Side-chain chemistry of a minibinder against a bacterial TIGR04076 family protein

The site on this bacterial TIGR04076 family protein posed a problem of mixed chemistry. Aromatic and methionine side chains lay among acidic and basic ones, across a helical surface and its neighboring loops, so a binder had to cover nonpolar groups while accommodating the charges beside them. All structures and effects on binding described here were computed, and none was tested by experiment.

The target had the sequence: MKKVKITVVKCGWNQELVDKYATPGLKPCDYNTEGMTFISNGWQKPAGLCDNAWKSMMEYVFALSHGAENFYDGELKNRNAFVASCNDGFRPVSFLIEAMDEDADQMFE

The starting minibinder, 77 residues long, had the sequence: GEEVESFRENLREFIEVFKRGGDPDAALQKLGLYMRRFQMLVERGKMTDEEKKEAMKLLEEFARAIIKRYEERRRRQ

Modelled complex:
């Protein structure tokens, strides 16, 4: 298995939806800052990554660690990558997920 | 236990059906569901070390079958 790099590439804020549907005082995501980077061994959530984000990406991380390419007929310029987001409809955070050349190989032994 | 055996049996059956023909995009979503179920069983202490290894081998087999299907689709493009 290959290591997988996860990078926060955009901290979103759906102002129109917040104005229409959110209660007063909703704040931007405070877990993530653009440029933050995490390294996964392919199957484990790296320390510090948001649980909701992990649940939205774990199958892509696992597949990338096994050499997956061209998800969904090649939506990404990098063939060994994916872009995922957390499941927050007001404050979606987007992550770039990239297969690395470095081996992880630390699953169950 | 019984939850773990049911999980592995369902996963094995789905992999066999997928290998006969299936959409790799939909299969990725299914892989995600099985991986989430696997992790929940681990977190609840429902799996022995041997059961974890066996389940992970199935998940790897599924991932490799999906990867192969994407490669086949790419070659036709």
């Amino acid at each position: 298995m290959k290591k997988v790099k996860i990078t926060v590439v955009k901290c979103g804020w759906n102002q129109e939806l917040v104005d229409k549907y959110a209660t007063p005082g909703l704040k931007p995501c405070d877990y993530n800052t653009e440029g933050m980077t995490f390294i996964s061994n392919g199957w484990q959530k790296p320390a510090g990554l948001c649980d909701n984000a992990w649940k939205s990406m774990m199958e892509y991380v696992f597949a990338l660690s096994h050499g997956a390419e061209n998800f969904y007929d090649g939506e990404l310029k990098n063939r060994n990558a994916f872009v995922a987001s957390c499941n927050d409809g007001f404050r979606p955070v987007s992550f770039l997920i990239e297969a690395m050349d470095e081996d992880a190989d630390q699953m169950f032994e | 236990g019984e939850e773990v055996e049911s999980f592995r049996e369902n996963l094995r059956e789905f992999i066999e059906v997928f290998k006969r023909g299936g959409d790799p995009d939909a299969a990725l979503q299914k892989l995600g569901l099985y991986m989430r179920r696997f992790q929940m069983l681990v977190e609840r202490g429902k799996m022995t070390d041997e059961e974890k290894k066996e389940a992970m081998k199935l998940l790897e087999e599924f991932a490799r079958a999906i990867i192969k299907r994407y490669e086949e689709r790419r070659r036709r493009q």

The binder met the target through its second and third helices. Mutations were made one at a time in the parent sequence, meaning the best design found up to that point.

Next to the parent sequence, the I67F mutant was predicted to bind far worse. In the binder's third helix, I67 had rested against target H66 and A68, whereas the mutant could not be placed on the target with confidence. The rigid phenyl ring was probably too large for a space that accommodated isoleucine, and I67 was retained.

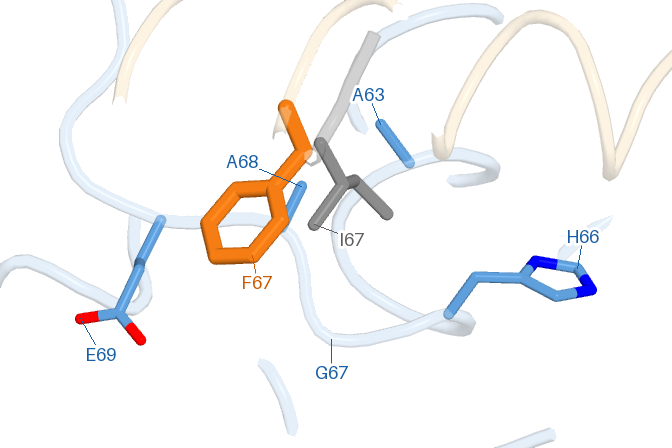
The I67F mutation near target H66, G67 and A68, with the old side chain in gray, the new one in orange and target residues in blue. Only one of the repeated predictions is pictured each time, with dashes for its possible hydrogen bonds; the text counts only contacts that most of the models share.

Following K53F, the binder was expected to bind about as strongly as before. K53, in the third helix, had lain against target F108, but the phenylalanine only grazed that residue. Two nearby aromatic rings thus did not amount to a well-packed pair, and the mutation was not kept.

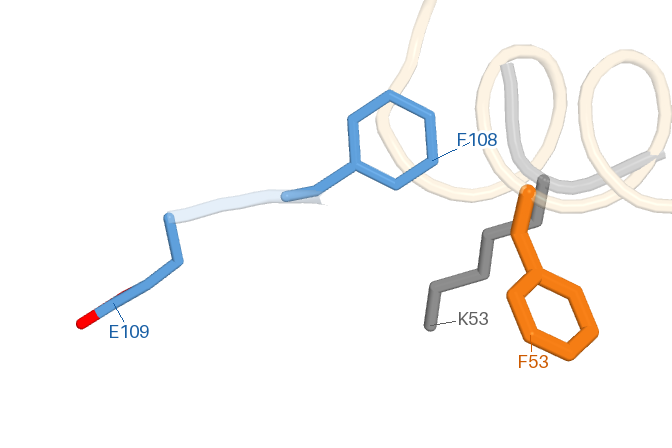
The K53F mutation near target F108 and E109.

The L59K mutation appeared to hurt predicted binding severely. Binder L59, also in the third helix, had packed against target F62, and with lysine there the model gave no reliable complex. A charged amine is costly to remove from water, which may have made it a poor occupant of this nonpolar contact.

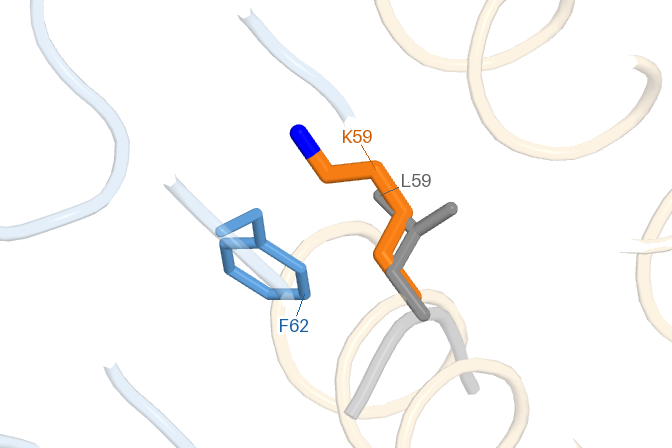
The L59K mutation beside target F62.

When M56D was introduced, the modeled complex was much weaker. From the third helix, M56 had reached four nonpolar target residues: W43, F62, M107 and F108. No dependable binding arrangement emerged for the mutant. Aspartate presumably lacked the length to span this cluster and brought a negative charge into it as well.

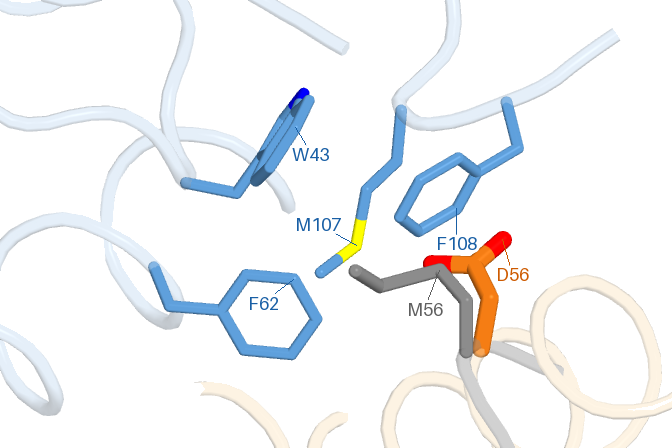
The M56D mutation with target W43, F62, M107 and F108.

With A63Y, the binder was expected to bind far less tightly. The methyl group of binder A63 had sat against target F62, and the tyrosine mutant had no well-defined position on the target. The likely cause was crowding, since an alanine in direct contact can mark a place where two helices approach too closely for a ring.

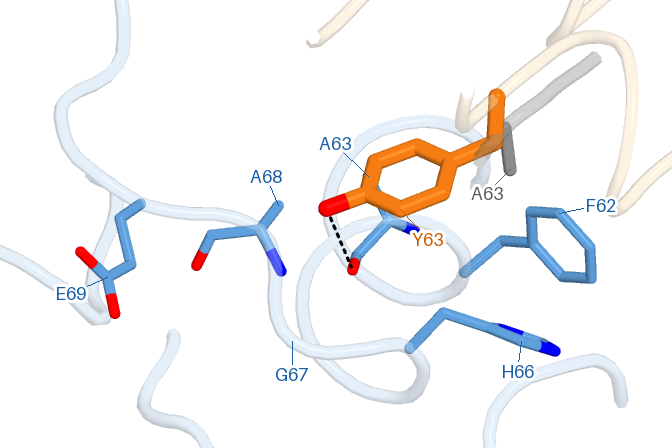
The A63Y mutation near target F62, A63 and H66.

In silico, the affinity of the L31I mutant declined relative to the parent sequence. L31, in the second helix, had packed against target E59. Isoleucine met target F62 instead, and binder A63 gained contact with target H66. These contacts did not explain the decline, although isoleucine branches closer to the backbone and may have fitted the helix less well. Leucine was retained.

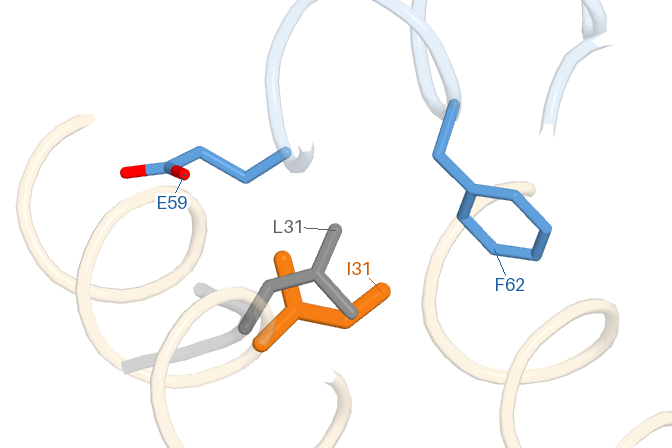
The L31I mutation beside target E59 and F62.

Compared with the parent sequence, the L59N mutant was predicted to bind worse. Asparagine still touched target F62, as leucine had. Elsewhere, binder L28 gained contact with target E59 while binder M35 lost it, and binder Q39 formed a hydrogen bond to target W54. The polar amide was probably a poor partner for the F62 ring, though the penalty was smaller than for charged lysine.

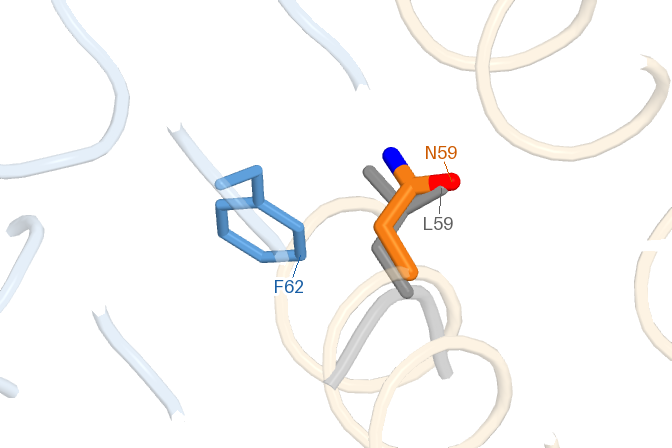
The L59N mutation beside target F62.

After Q29H, predicted binding was about as strong as before. Q29, in the second helix, had only brushed target Y72, and histidine formed a hydrogen bond to it. Such a bond can yield little when it merely replaces bonds to water, which may explain the neutral result. The parent sequence was unchanged.

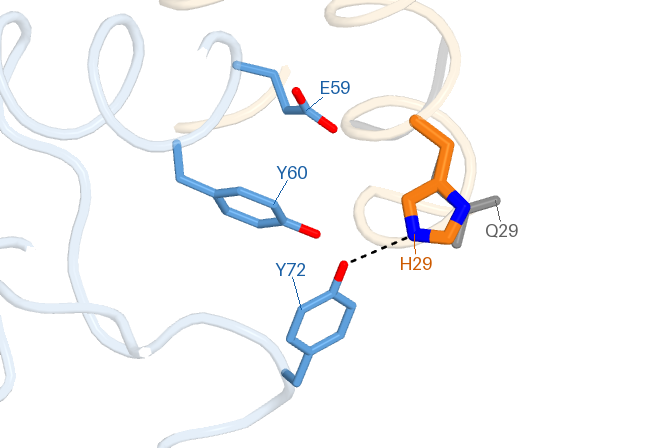
The Q29H mutation near target E59, Y60 and Y72.

The M35L mutation seemed to help binding in the model. From the second helix, leucine packed against the same target residues as methionine had: M58, E59 and F62. Binder L28 gained contact with target E59 and binder Q39 a hydrogen bond to target W54, while binder R36 lost its salt bridge to E59. The first two changes had also accompanied L59N, so they were an unlikely explanation on their own. Leucine may instead have filled the same space with less flexibility to lose on binding. This mutant became the parent sequence.

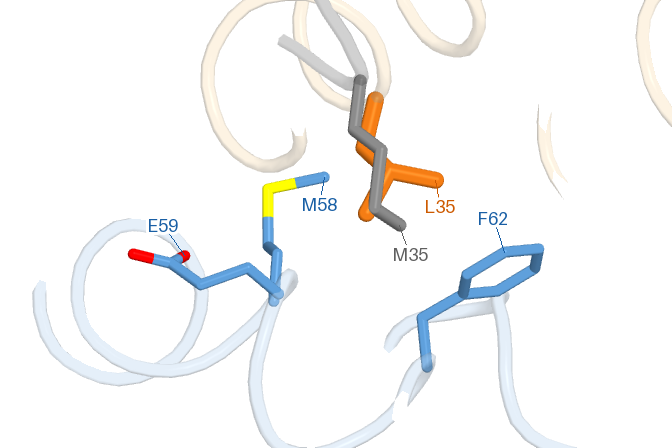
The M35L mutation with target M58, E59 and F62.

Once V17A was introduced, the predicted strength of the complex was essentially no different. Position 17 lay in the binder's first helix, where neither residue made lasting contact with the target. The hydrogen bond from binder R36 to the backbone of target K55 was lost without evident cost. The mutation was not carried forward.

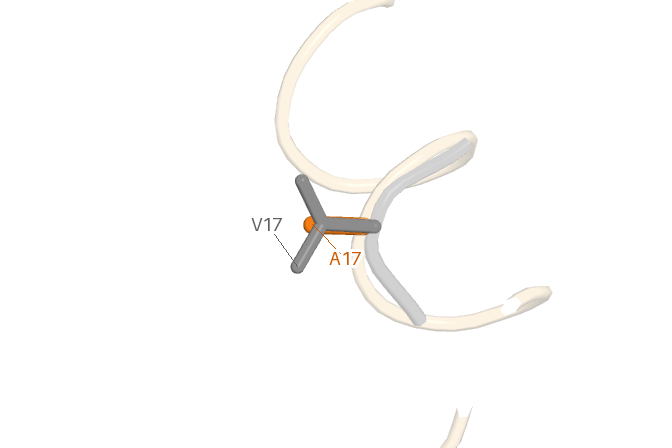
The V17A mutation, with no target residue near enough to be drawn.

With L59M, the binder was expected to bind about as tightly as the parent sequence. Methionine preserved the packing that leucine had made against target F62. Set beside the lysine and asparagine mutants, this suggested that the position needed nonpolar character more than one exact shape. Leucine remained in place.

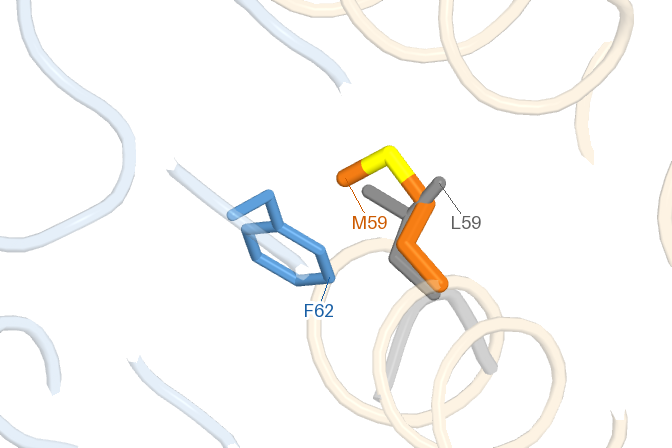
The L59M mutation beside target F62.

The computed affinity of the E60M mutant fell far below that of the parent sequence. Binder E60, in the third helix, had both packed against and hydrogen-bonded to target H66, and methionine kept only the packing. Contacts also disappeared between binder D25 and target Y72, binder L31 and target E59, and binder R36 and the target K55 backbone. The carboxylate may therefore have helped to position the whole binder, a role that a nonpolar chain could not take over.

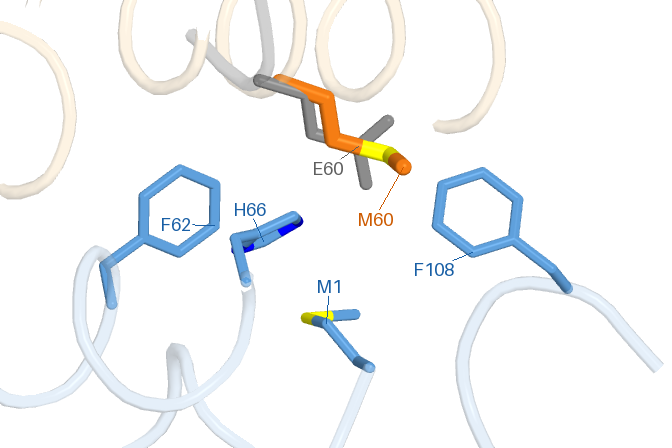
The E60M mutation near target M1, F62, H66 and F108.

Next to the parent sequence, the L35G mutant was predicted to bind worse. Binder L35 had covered target M58, E59 and F62, whereas glycine scarcely reached M58. The salt bridge from binder R36 to target E59 returned but did not compensate. Removing the side chain probably left a gap in the interface, and glycine may also have loosened the helix.

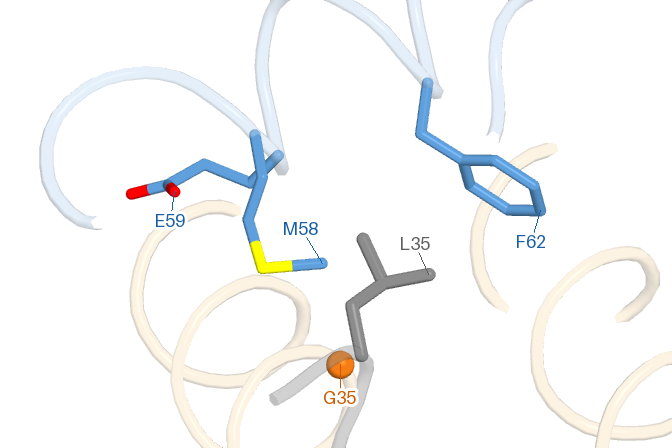
The L35G mutation with target M58, E59 and F62.

Following L59K, now made in the parent sequence carrying M35L, the binder was expected to bind much more weakly. The packing of leucine against target F62 again gave way to a complex that could not be modeled reliably. The same result in both backgrounds supported the inference that this position did not tolerate a buried charge.

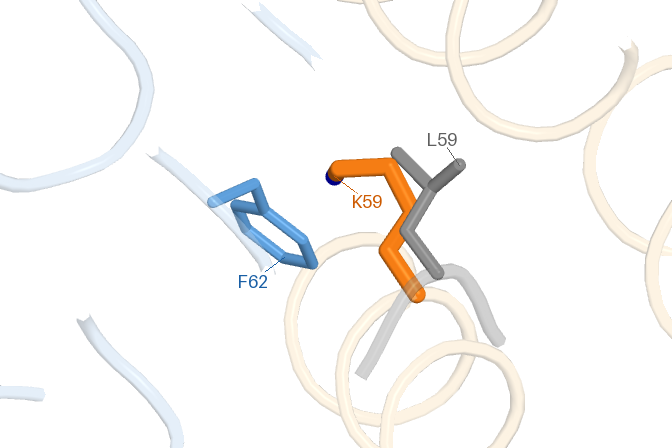
The L59K mutation beside target F62.

The F38L mutation appeared roughly neutral for predicted binding. F38, in the second helix, had touched target W43 and F108, and leucine kept only W43. Binder L35 also came into contact with W43, and binder R36 regained its salt bridge to target E59. These shifts may have offset the loss, or the contact with F108 may have mattered little. Phenylalanine was retained.

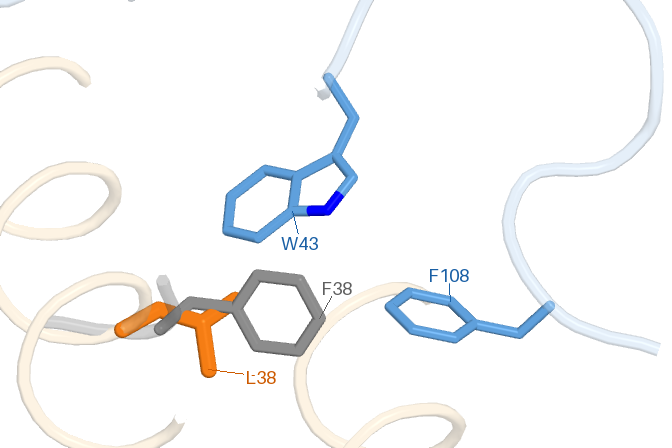
The F38L mutation near target W43 and F108.

When Y70M was introduced, the modeled complex was tighter. In the parent sequence, Y70 of the third helix made only glancing contact with target F71 and Y72. Methionine packed against F71, and binder R73 gained packing against target D73. The flexible chain could plausibly settle against this loop where the rigid tyrosine ring could not. The mutant, carrying M35L/Y70M, became the parent sequence.

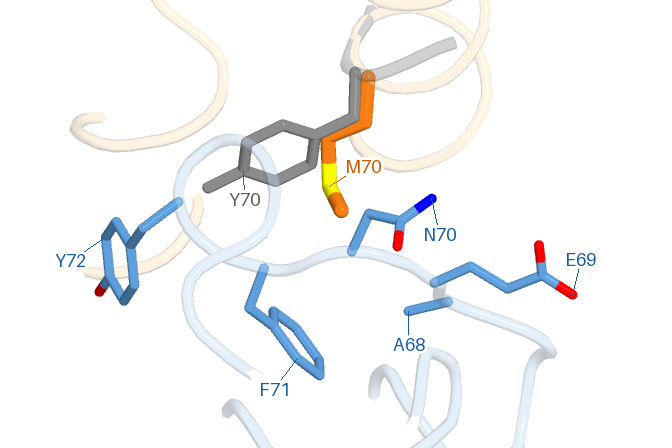
The Y70M mutation beside target residues A68 to Y72.

With K19R, the binder was expected to bind just about as tightly. The mutation conserved a positive charge in the first helix, and neither side chain engaged the target steadily. Binder L31 lost its contact with target E59 at no apparent cost, and the parent sequence was kept.

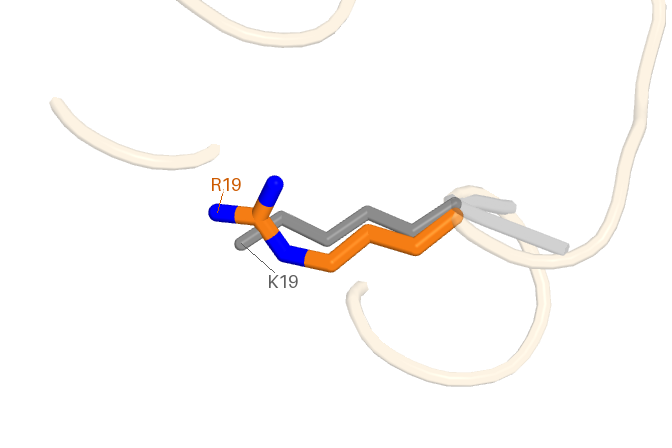
The K19R mutation, with no target residue within drawing range.

In silico, the affinity of the V42I mutant was on par with that of the parent sequence. V42, in the second helix, had made no persistent contact, and isoleucine just reached target W43. The added carbon probably buried too little surface to matter, and valine stayed.

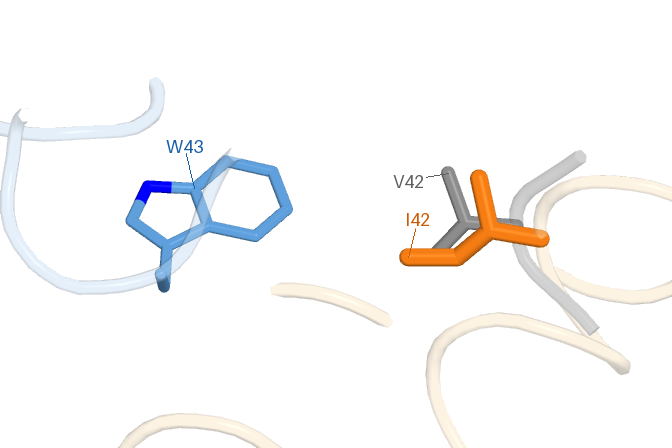
The V42I mutation near target W43.

Relative to the parent sequence, the E43D mutant was predicted to bind about equally well. Neither acidic residue held a contact with the target from this position in the second helix. Packing of binder Q39 on target M58 and of binder R73 on target D73 was lost without a clear effect. The mutation was not adopted.

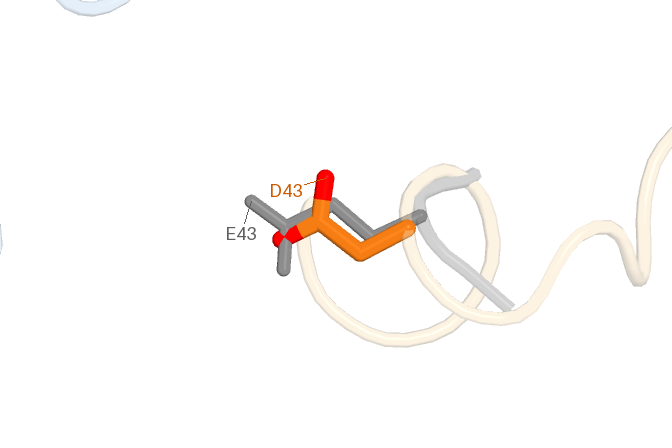
The E43D mutation, with no target residue close enough to appear.

The best design overall was M35L/Y70M, which had a confidently modeled interface and was predicted to bind far better than the starting minibinder.

Its sequence was: GEEVESFRENLREFIEVFKRGGDPDAALQKLGLYLRRFQMLVERGKMTDEEKKEAMKLLEEFARAIIKRMEERRRRQ

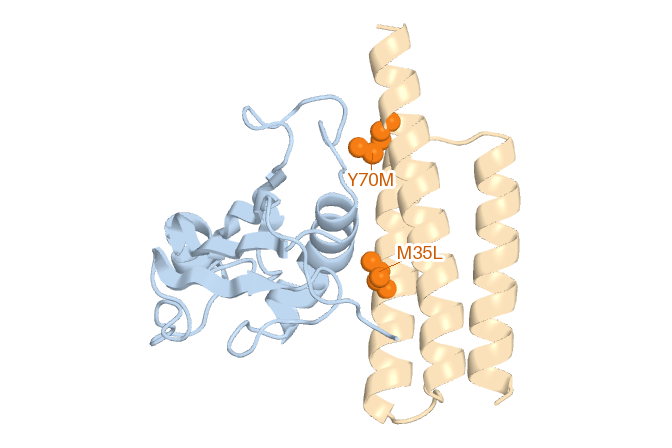
The final complex, with the target in pale blue, the binder in pale orange and the mutated side chains L35 and M70 as orange spheres.

Taken together, the predictions favored a closely fitted nonpolar surface centered on target F62. At binder position 35, leucine did better than methionine or glycine, and at 31 it did better than isoleucine. Position 59 accepted leucine or methionine, while methionine at 56 spanned target W43, F62, M107 and F108. Toward the target's loop, the models favored a small residue at binder position 63, isoleucine at 67, and methionine at 70 against target F71.

Among polar residues, the predictions favored glutamate at binder position 60 beside target H66, although their hydrogen bond was not evident in the final model. Salt bridges from binder R73 and R74 to target D73 and E69 were present in the starting and final designs, but these positions were never varied. The single substitutions at binder positions 17, 19, 29, 38, 42, 43 and 53 made little difference. What the predictions argued against was a charged or polar side chain at 59, aspartate at 56, an aromatic ring at 63 or 67, glycine at 35, and a nonpolar replacement for the glutamate at 60.